Client: The target is an NADP oxidoreductase from Actinomycetes. The site mixes greasy side chains with charged groups and polar backbone, so how can a binder cover the former without stranding the latter? I have a 75-residue minibinder to start from.

Target: MPVVAQYGDALAGKVIVDISNPFNSTFDGLAHREETSIAQEVAKAAPASASVVKAFNTVFRHVLEKGRPNVFLAGDNPQAKANVEGFIESLGLRPLDVGGLKMAHWLEGAGVVTVGLANHGVGNLDFALSITELPV

Starting binder: MSIDDFELSDSTIEAIIRKLNEAKDNDDIVIVGPSPDKDGGGKKFVMELPGSKDKPVVIESDDPEEIAAALEKYR

This is the structural model for those sequences.
């Protein structure tokens, strides 16, 4: 059992970034049926001193590597979010904070929207969700 | 139509890990996401531990509650 004990201690005080999408088998929804998320379930299981941030789940690899996508993030700990925002900015990307960790459910939904767009004619996986800001 | 066409997170985890290894002040960040090894579903849940460069912890589920139960073994 030493491997199990090592992982428990290794997570103490860390910022856990969940990038996952629990898609259903047809990619038109989520596998879970409740208003939860992988990030919220990870937060329940993690040590109390660890913090969970949902981020990166709406971005294809090619877009992350070649583009400058917006990266949406959610989490309950302001310092953990600031750390993740700093990392996102170090990649040359724009972080967009959507609020508390409960918003991770809706970011997983945004992942479903992204796949829906790809299936309905938005080009070759070479796109990302963004915001349109009106001029001031 | 294959699952590779919709790998929104799988290939992204590899890119993010590569960038974390290049950055100086990211020892405190741990990535959780689908496993880079695709064995028929793309539903694996992986956790990369700091200083454990070669062997991610793999938790295989598409159910958030099963993932949480599996993670409790590591508390």
């Amino acid at each position: 059992m030493p491997v199990v004990a090592q992982y428990g201690d290794a997570l103490a005080g860390k910022v856990i970034v969940d990038i996952s999408n629990p898609f259903n088998s047809t990619f038109d929804g989520l596998a879970h049926r409740e208003e939860t998320s992988i990030a919220q379930e990870v937060a329940k299981a993690a040590p109390a001193s660890a913090s969970v941030v949902k981020a990166f789940n709406t971005v294809f690899r090619h877009v992350l590597e070649k583009g400058r996508p917006n990266v949406f993030l959610a989490g309950d700990n302001p310092q953990a979010k600031a750390n993740v925002e700093g990392f996102i900015e170090s990649l040359g990307l724009r972080p967009l904070d959507v609020g508390g960790l409960k918003m991770a459910h809706w970011l997983e939904g945004a992942g479903v929207v992204t796949v829906g767009l790809a299936n309905h004619g938005v080009g070759n996986l070479d796109f990302a969700l963004s915001i349109t800001e009106l001029p001031v | 139509m294959s699952i590779d066409d919709f790998e929104l997170s799988d290939s992204t985890i590899e890119a993010i890990i590569r960038k974390l290894n290049e950055a100086k002040d990211n020892d405190d960040i741990v990535i959780v996401g689908p496993s880079p090894d695709k064995d028929g579903g793309g539903k694996k849940f992986v956790m990369e531990l700091p200083g454990s460069k070669d062997k991610p912890v793999v938790i295989e589920s598409d159910d958030p509650e099963e993932i949480a139960a599996a993670l409790e073994k590591y508390r």

Consultant: Every structure and outcome here is computed, so each verdict reflects a predicted interface rather than a measurement. Each step makes replacements in the best binder so far, the incumbent, and is judged against it.

Client: Is D28T, I29N, P64V and R75I, spanning loops, strand 1 and helix 2, expected to keep, gain or lose binding?

Consultant: Likely to lose it. Neither design docks reliably, so no contact explains why.

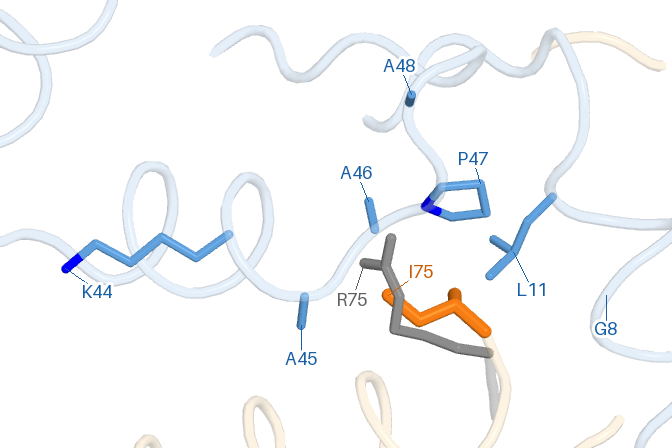
R75I near target L11 and P47, with the old side chain gray, the new orange and target residues blue. In every panel, a dashed line is a polar contact in that particular model; the text goes by what most predictions agree on, which may be fewer bonds.

Client: Sort the loop replacement D28I alone: stronger binder, weaker binder or no change?

Consultant: Predicted weaker, again without a trustworthy placement to interpret.

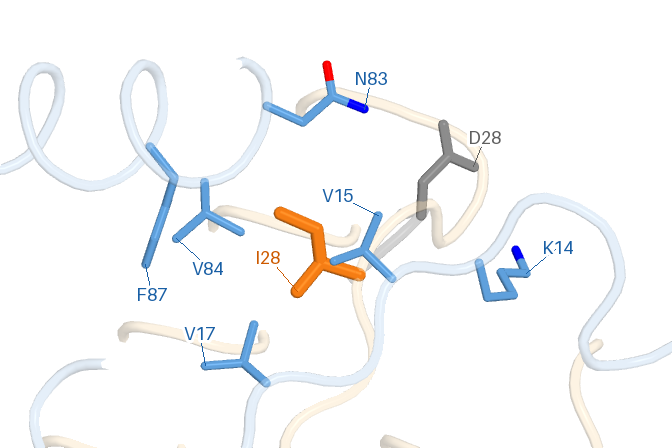
D28I near target K14, V15 and F87.

Client: Do E14S and A15S in helix 1, loop replacement K43I and L71N in helix 2 weaken binding?

Consultant: Yes, in the prediction. The docking stays uncertain, and so does the cause.

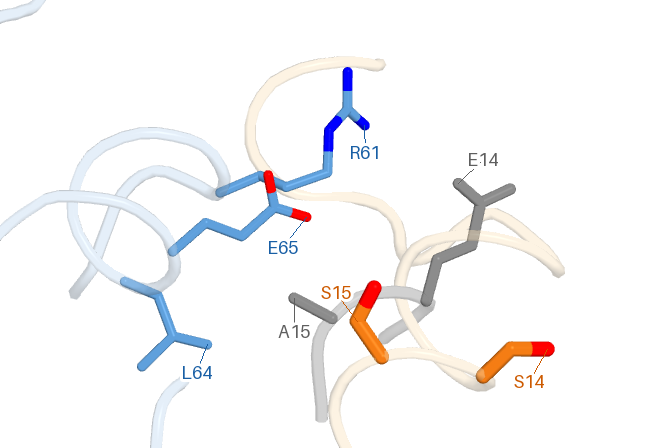
A15S and E14S near target R61, L64 and E65.

Client: Is I3F, in the opening loop, a downgrade?

Consultant: No, essentially a lateral move as modelled. The ring rests against target F27 and N119, apparently too little to matter.

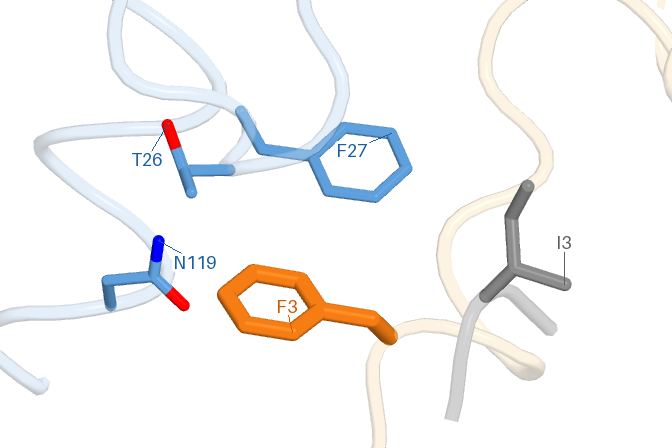
I3F near target F27 and N119.

Client: Would V32N, in strand 1, compromise the hold?

Consultant: The predicted hold stays about the same. N32 pairs its backbone with target V17 and I19 and hydrogen-bonds to D18, perhaps only repaying the cost of shedding water.

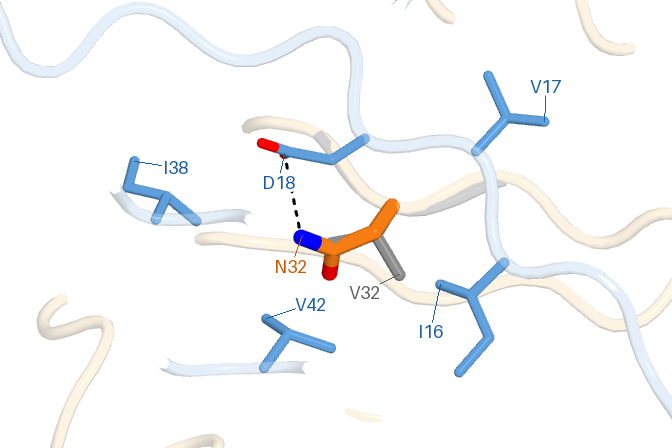
V32N near target V17 and D18.

Client: Should V30L in strand 1 with K73R in helix 2 keep, gain or lose binding?

Consultant: It is expected to keep it, with no dependable placement. The starting design remains the incumbent.

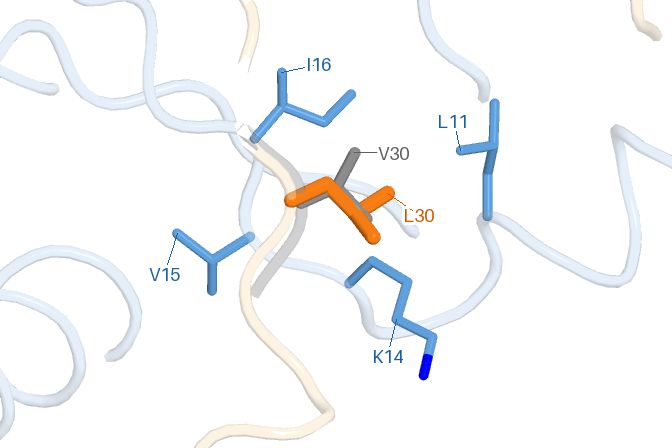
V30L near target K14, V15 and I16.

Client: Which bin takes D5Y and I16L in helix 1, loop replacement D25L and P64L: stronger, weaker or unchanged?

Consultant: Predicted stronger, and all four carry forward. Binder L16 nestles among target I19, F56, L64 and F87, and binder L25 also meets F87. The binder's own L64 lies against target H32, S37 and I38, while Y5 grazes target F27. Burying hydrophobic surface plausibly settles the docking, though no replacement can be singled out.

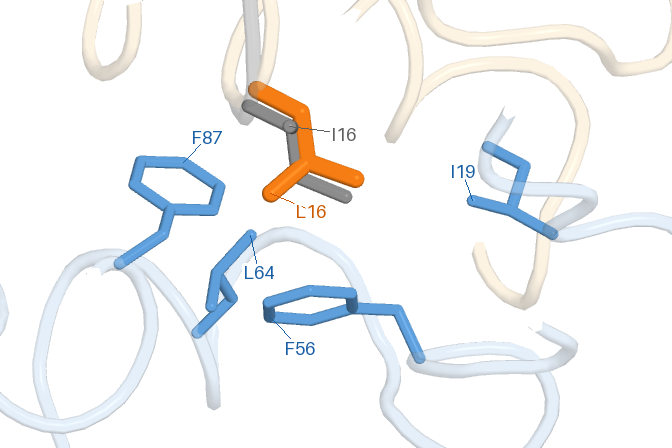
I16L near target I19, F56, L64 and F87.

Client: Binder A15 touches target E65, while V32 touches target I16 and pairs with the backbone of V17 and I19. Does A15F with V32L weaken binding?

Consultant: No, it strengthens predicted binding and becomes the incumbent. F15 spreads across target R61, L64 and E65. L32 keeps the pairing and reaches target V42. Together, the larger side chains seem to outweigh a lost salt bridge between binder R18 and target E65.

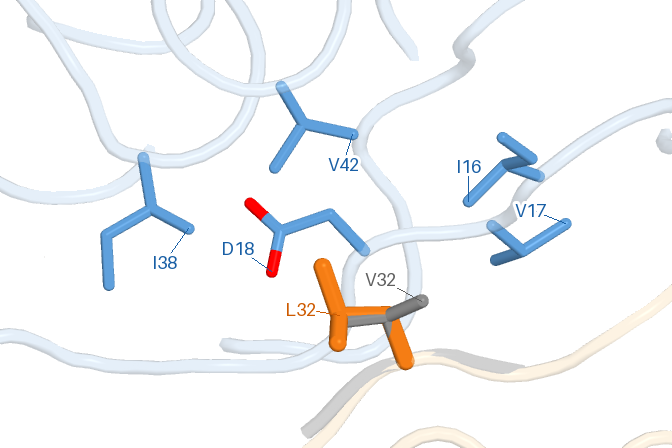
V32L near target I16, V17 and V42.

Client: S9 in helix 1 has no steady partner, and A68 in helix 2 only brushes target E41 and A45. Is S9Y with A68F a downgrade?

Consultant: No, a computed lateral move, so neither is kept. Y9 meets target F23, F60 and the backbone of N57, and F68 meets target I16, A45 and A46. But the binder shifts and its L8 leaves target F23 and V59, so gains and losses may cancel.

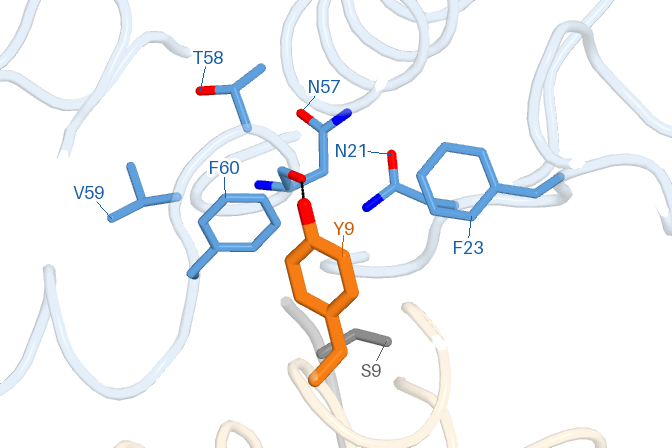
S9Y near target F23, N57 and F60.

Client: K19 in helix 1 leans on target F87 and L91. V30 touches target I16 and pairs with V15 and V17. Would K19R with V30L compromise the hold?

Consultant: Unlikely; the modelled hold is similar and the incumbent stays. R19 keeps the same partners, and L30 trades target I16 for K14. The backbone pairing survives, which may explain the tolerance.

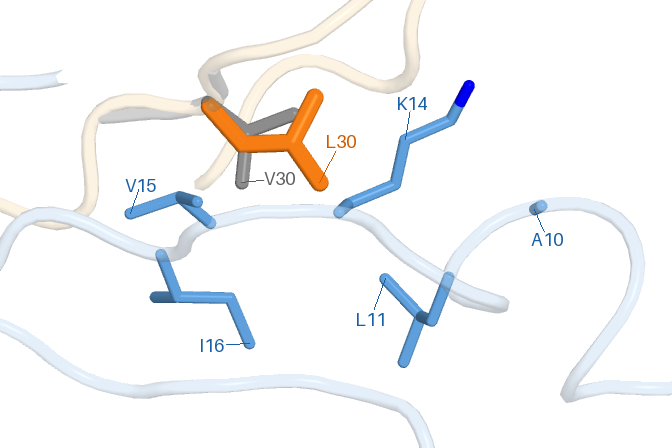
V30L near target K14, V15 and I16.

Client: Binder S9 is still unengaged. In strand 1, G33 skims target I19 and S20, and P34 rests on that serine. Do S9Y, G33Y and P34Q keep, gain or lose binding?

Consultant: They are expected to gain it, and are adopted. Y9 hydrogen-bonds to the backbone of target I19, Y33 packs against that isoleucine, and Q34 stays on target S20. Binder Y5 and T12 also pick up target F60. Fuller coverage of these loops may be responsible, but the credit belongs to the set.

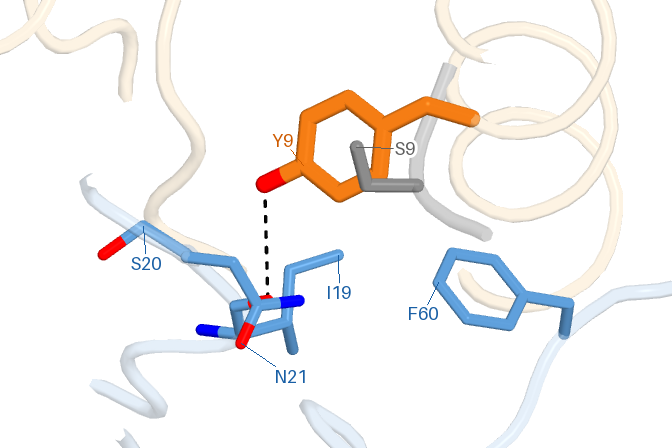
S9Y near target I19, N21 and F60.

Client: Loop residue D27 bonds through its backbone to target K14, and Y33 covers target I19. Is D27E with Y33L stronger, weaker or unchanged?

Consultant: No predicted change, so neither carries forward. Both contacts persist although the binder shifts, suggesting that neither needs that exact side chain.

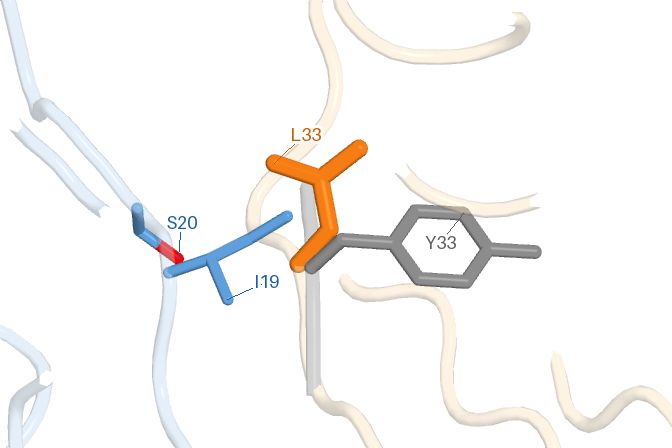
Y33L near target I19 and S20.

Client: I29 touches target V17, F45 in strand 2 touches target S20 and I38, and loop residue L49 touches target A10 and L11. Do I29V, F45L and L49K weaken binding?

Consultant: No, computed binding looks unaffected, and the incumbent stands. V29 only grazes target V15 and V17, L45 retains target I38, and K49 approaches the likewise positive target K14. These contacts look poorer, so they don't explain the tie.

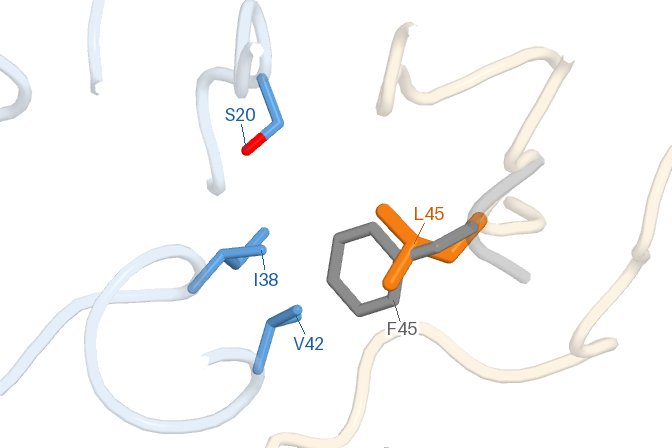
F45L near target S20 and I38.

Client: Binder A68 now has no lasting contact. Should A68F alone be considered a downgrade?

Consultant: No, a predicted upgrade, and it is kept. The ring settles among target Y7, L11, I16, A45, A46 and P47, and the binder shifts, bringing its L64 onto target V42. Phenylalanine probably fills a hydrophobic hollow beyond alanine's reach. It brings no gain alongside S9Y in the earlier design, so its value seems to depend on context.

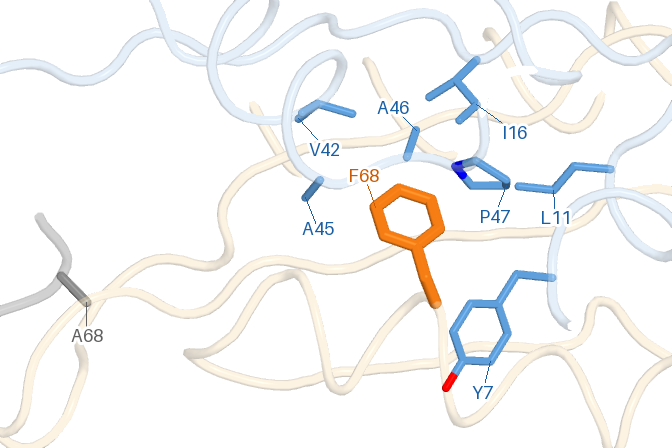
A68F near target L11, I16, A45 and P47, with the old binder laid onto the new pose.

Client: I13 in helix 1 now sits against target I19. Would I13F compromise the hold?

Consultant: Unlikely; the predicted hold tightens, making this the incumbent. F13 itself hardly reaches target I19, so direct contact doesn't explain it. The benefit may be indirect: binder Y5 gains target V115 and Y9 gains target N21, although binder S11 loses its hydrogen bonding to target R61.

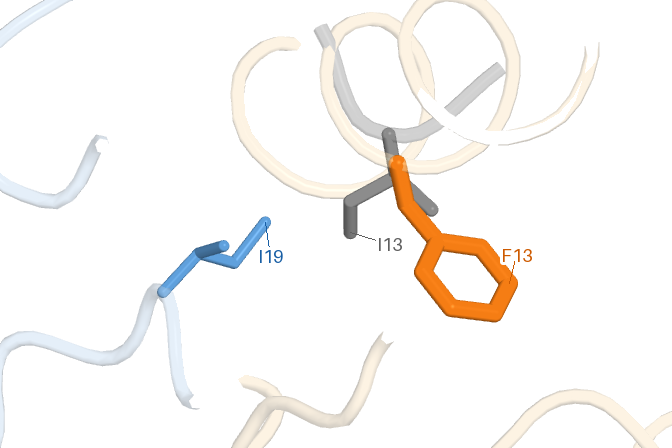
I13F near target I19.

Client: Binder K19 touches target F87 and L91, L25 shares that phenylalanine, and the Q34 backbone bonds to target S20. Do K19Q, L25I and Q34F keep, gain or lose binding?

Consultant: They are expected to lose it, and are dropped. Q19 keeps its partners, and F34 keeps its bond while adding target I38. However, I25 leaves target F87, binder I29 leaves target V17, and binder F45 leaves target I38. That lost packing may be the cost.

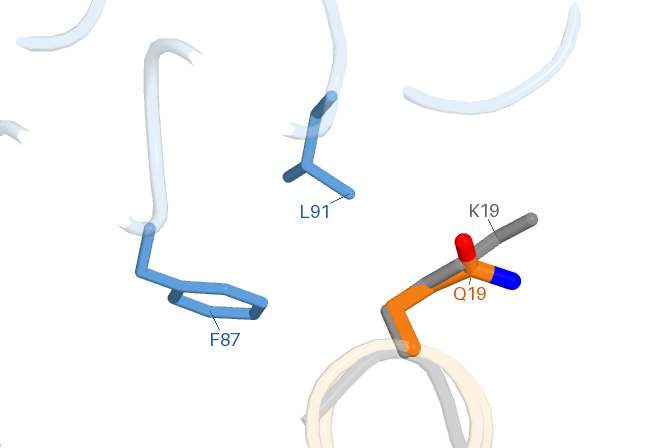
K19Q near target F87 and L91.

Client: In the paired strand, I29 touches target V17, V30 touches target I16, and L32 touches target I16 and V42. How would you sort I29M, V30A and L32Y?

Consultant: Far weaker by prediction, so the incumbent stays. Backbone pairing survives, but M29 moves to target N83, V84 and F87, A30 loses target I16, and Y32 adds target D18. A bulky ring beside that aspartate and a gap left by alanine could both spoil the fit, though their effects cannot be separated.

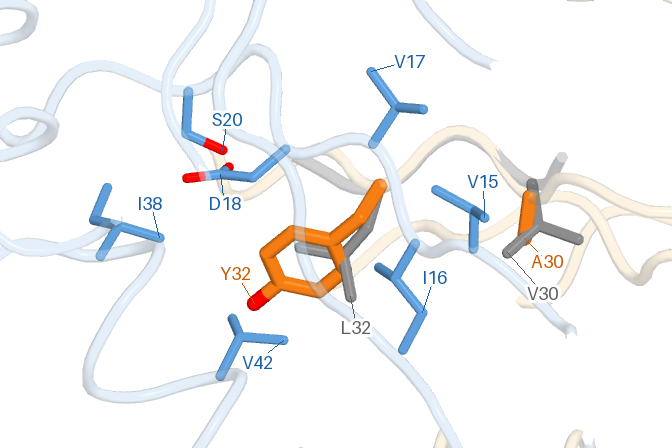
L32Y and V30A near target I16, D18 and V42.

Client: Y9 hydrogen-bonds to target N21, both side chain and backbone, and leans on F60. Binder L64 covers target E41, V42 and A45. Is Y9M with L64H a downgrade?

Consultant: Yes, a modelled downgrade, and it is discarded. M9 touches target I19 and F60 but lacks tyrosine's hydroxyl, and the bonds to N21 vanish. The more polar H64 loses target A45. Either change could account for it.

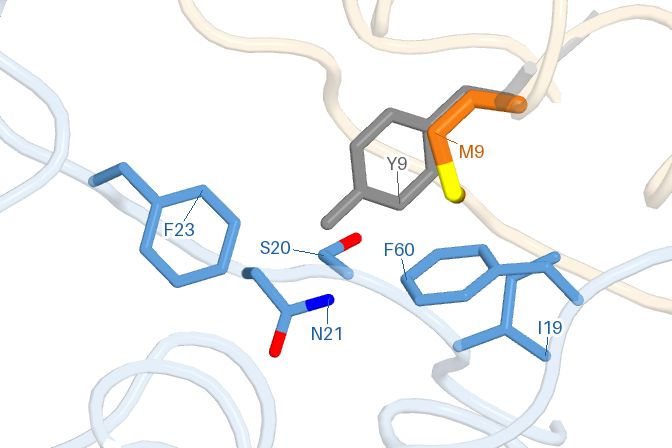
Y9M near target I19, N21 and F60.

Client: D28 pairs with target V15, V30 touches target I16, Q34 bonds to target S20, and binder E65 in helix 2 has no steady partner. Would D28S, V30I, Q34P and E65K compromise the hold?

Consultant: Yes, severely in the prediction, so none is kept. The pairing remains, but I30 trades target I16 for K14, P34 loses the bond to target S20, and K65 merely brushes target Y7. Binder L32 also leaves target I16. Proline's missing backbone NH may contribute, but earlier incumbents carry P34, and L30 makes the same trade without evident harm, so the cause is unresolved.

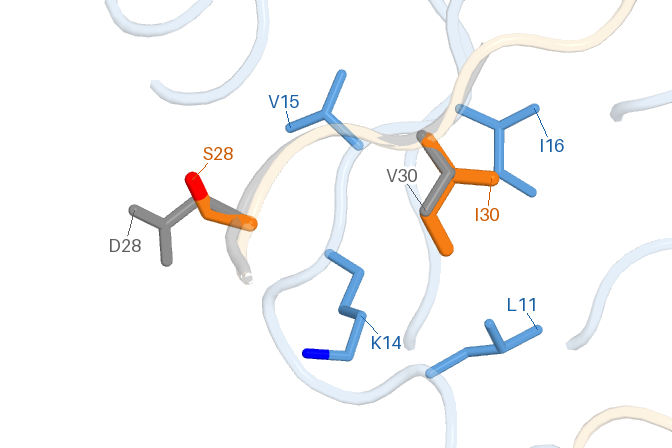
V30I and D28S near target K14, V15 and I16.

Client: Which design is best overall?

Consultant: The one carrying D5Y, S9Y, I13F, A15F, I16L, D25L, V32L, G33Y, P34Q, P64L and A68F. It is predicted to bind far better than the start, with a confidently modelled interface.

Final binder: MSIDYFELYDSTFEFLIRKLNEAKLNDDIVILYQSPDKDGGGKKFVMELPGSKDKPVVIESDDLEEIFAALEKYR

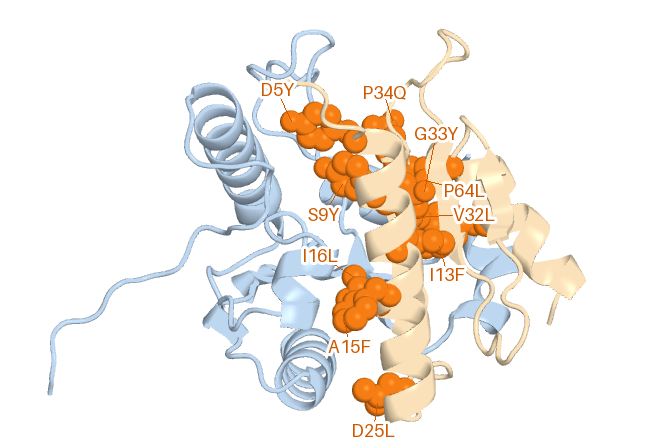
The whole final complex, with the target pale blue, the binder pale orange and side chains that differ from the start as orange spheres.

Client: What does this target want from a binder?

Consultant: The predictions favor backbone pairing flanked by hydrophobic packing. Binder positions 28, 30 and 32 pair with target V15, V17 and I19, with medium aliphatic side chains at 30 and 32 covering target I16 and V42.

On one flank, they favor binder F68 in the hollow around target L11, I16 and A45, with leucine at binder position 64. On the other, the favored set has binder L16 and L25 against target F87, F15 across target R61 and L64, and Y9 offering a ring to target F60 and hydrogen bonds to N21. Binder F13 also helps, apparently indirectly. Only F68 and F13 show gains as single replacements.

Binder positions 19, 27, 33 and 45 appear to tolerate similar side chains. The predictions disfavor combinations that put alanine at 30 with tyrosine at 32, remove the hydroxyl at 9 while making 64 polar, or loosen the packing around target F87 and V17. Keeping the backbone paired does not appear to be enough when the side chains around it stop fitting.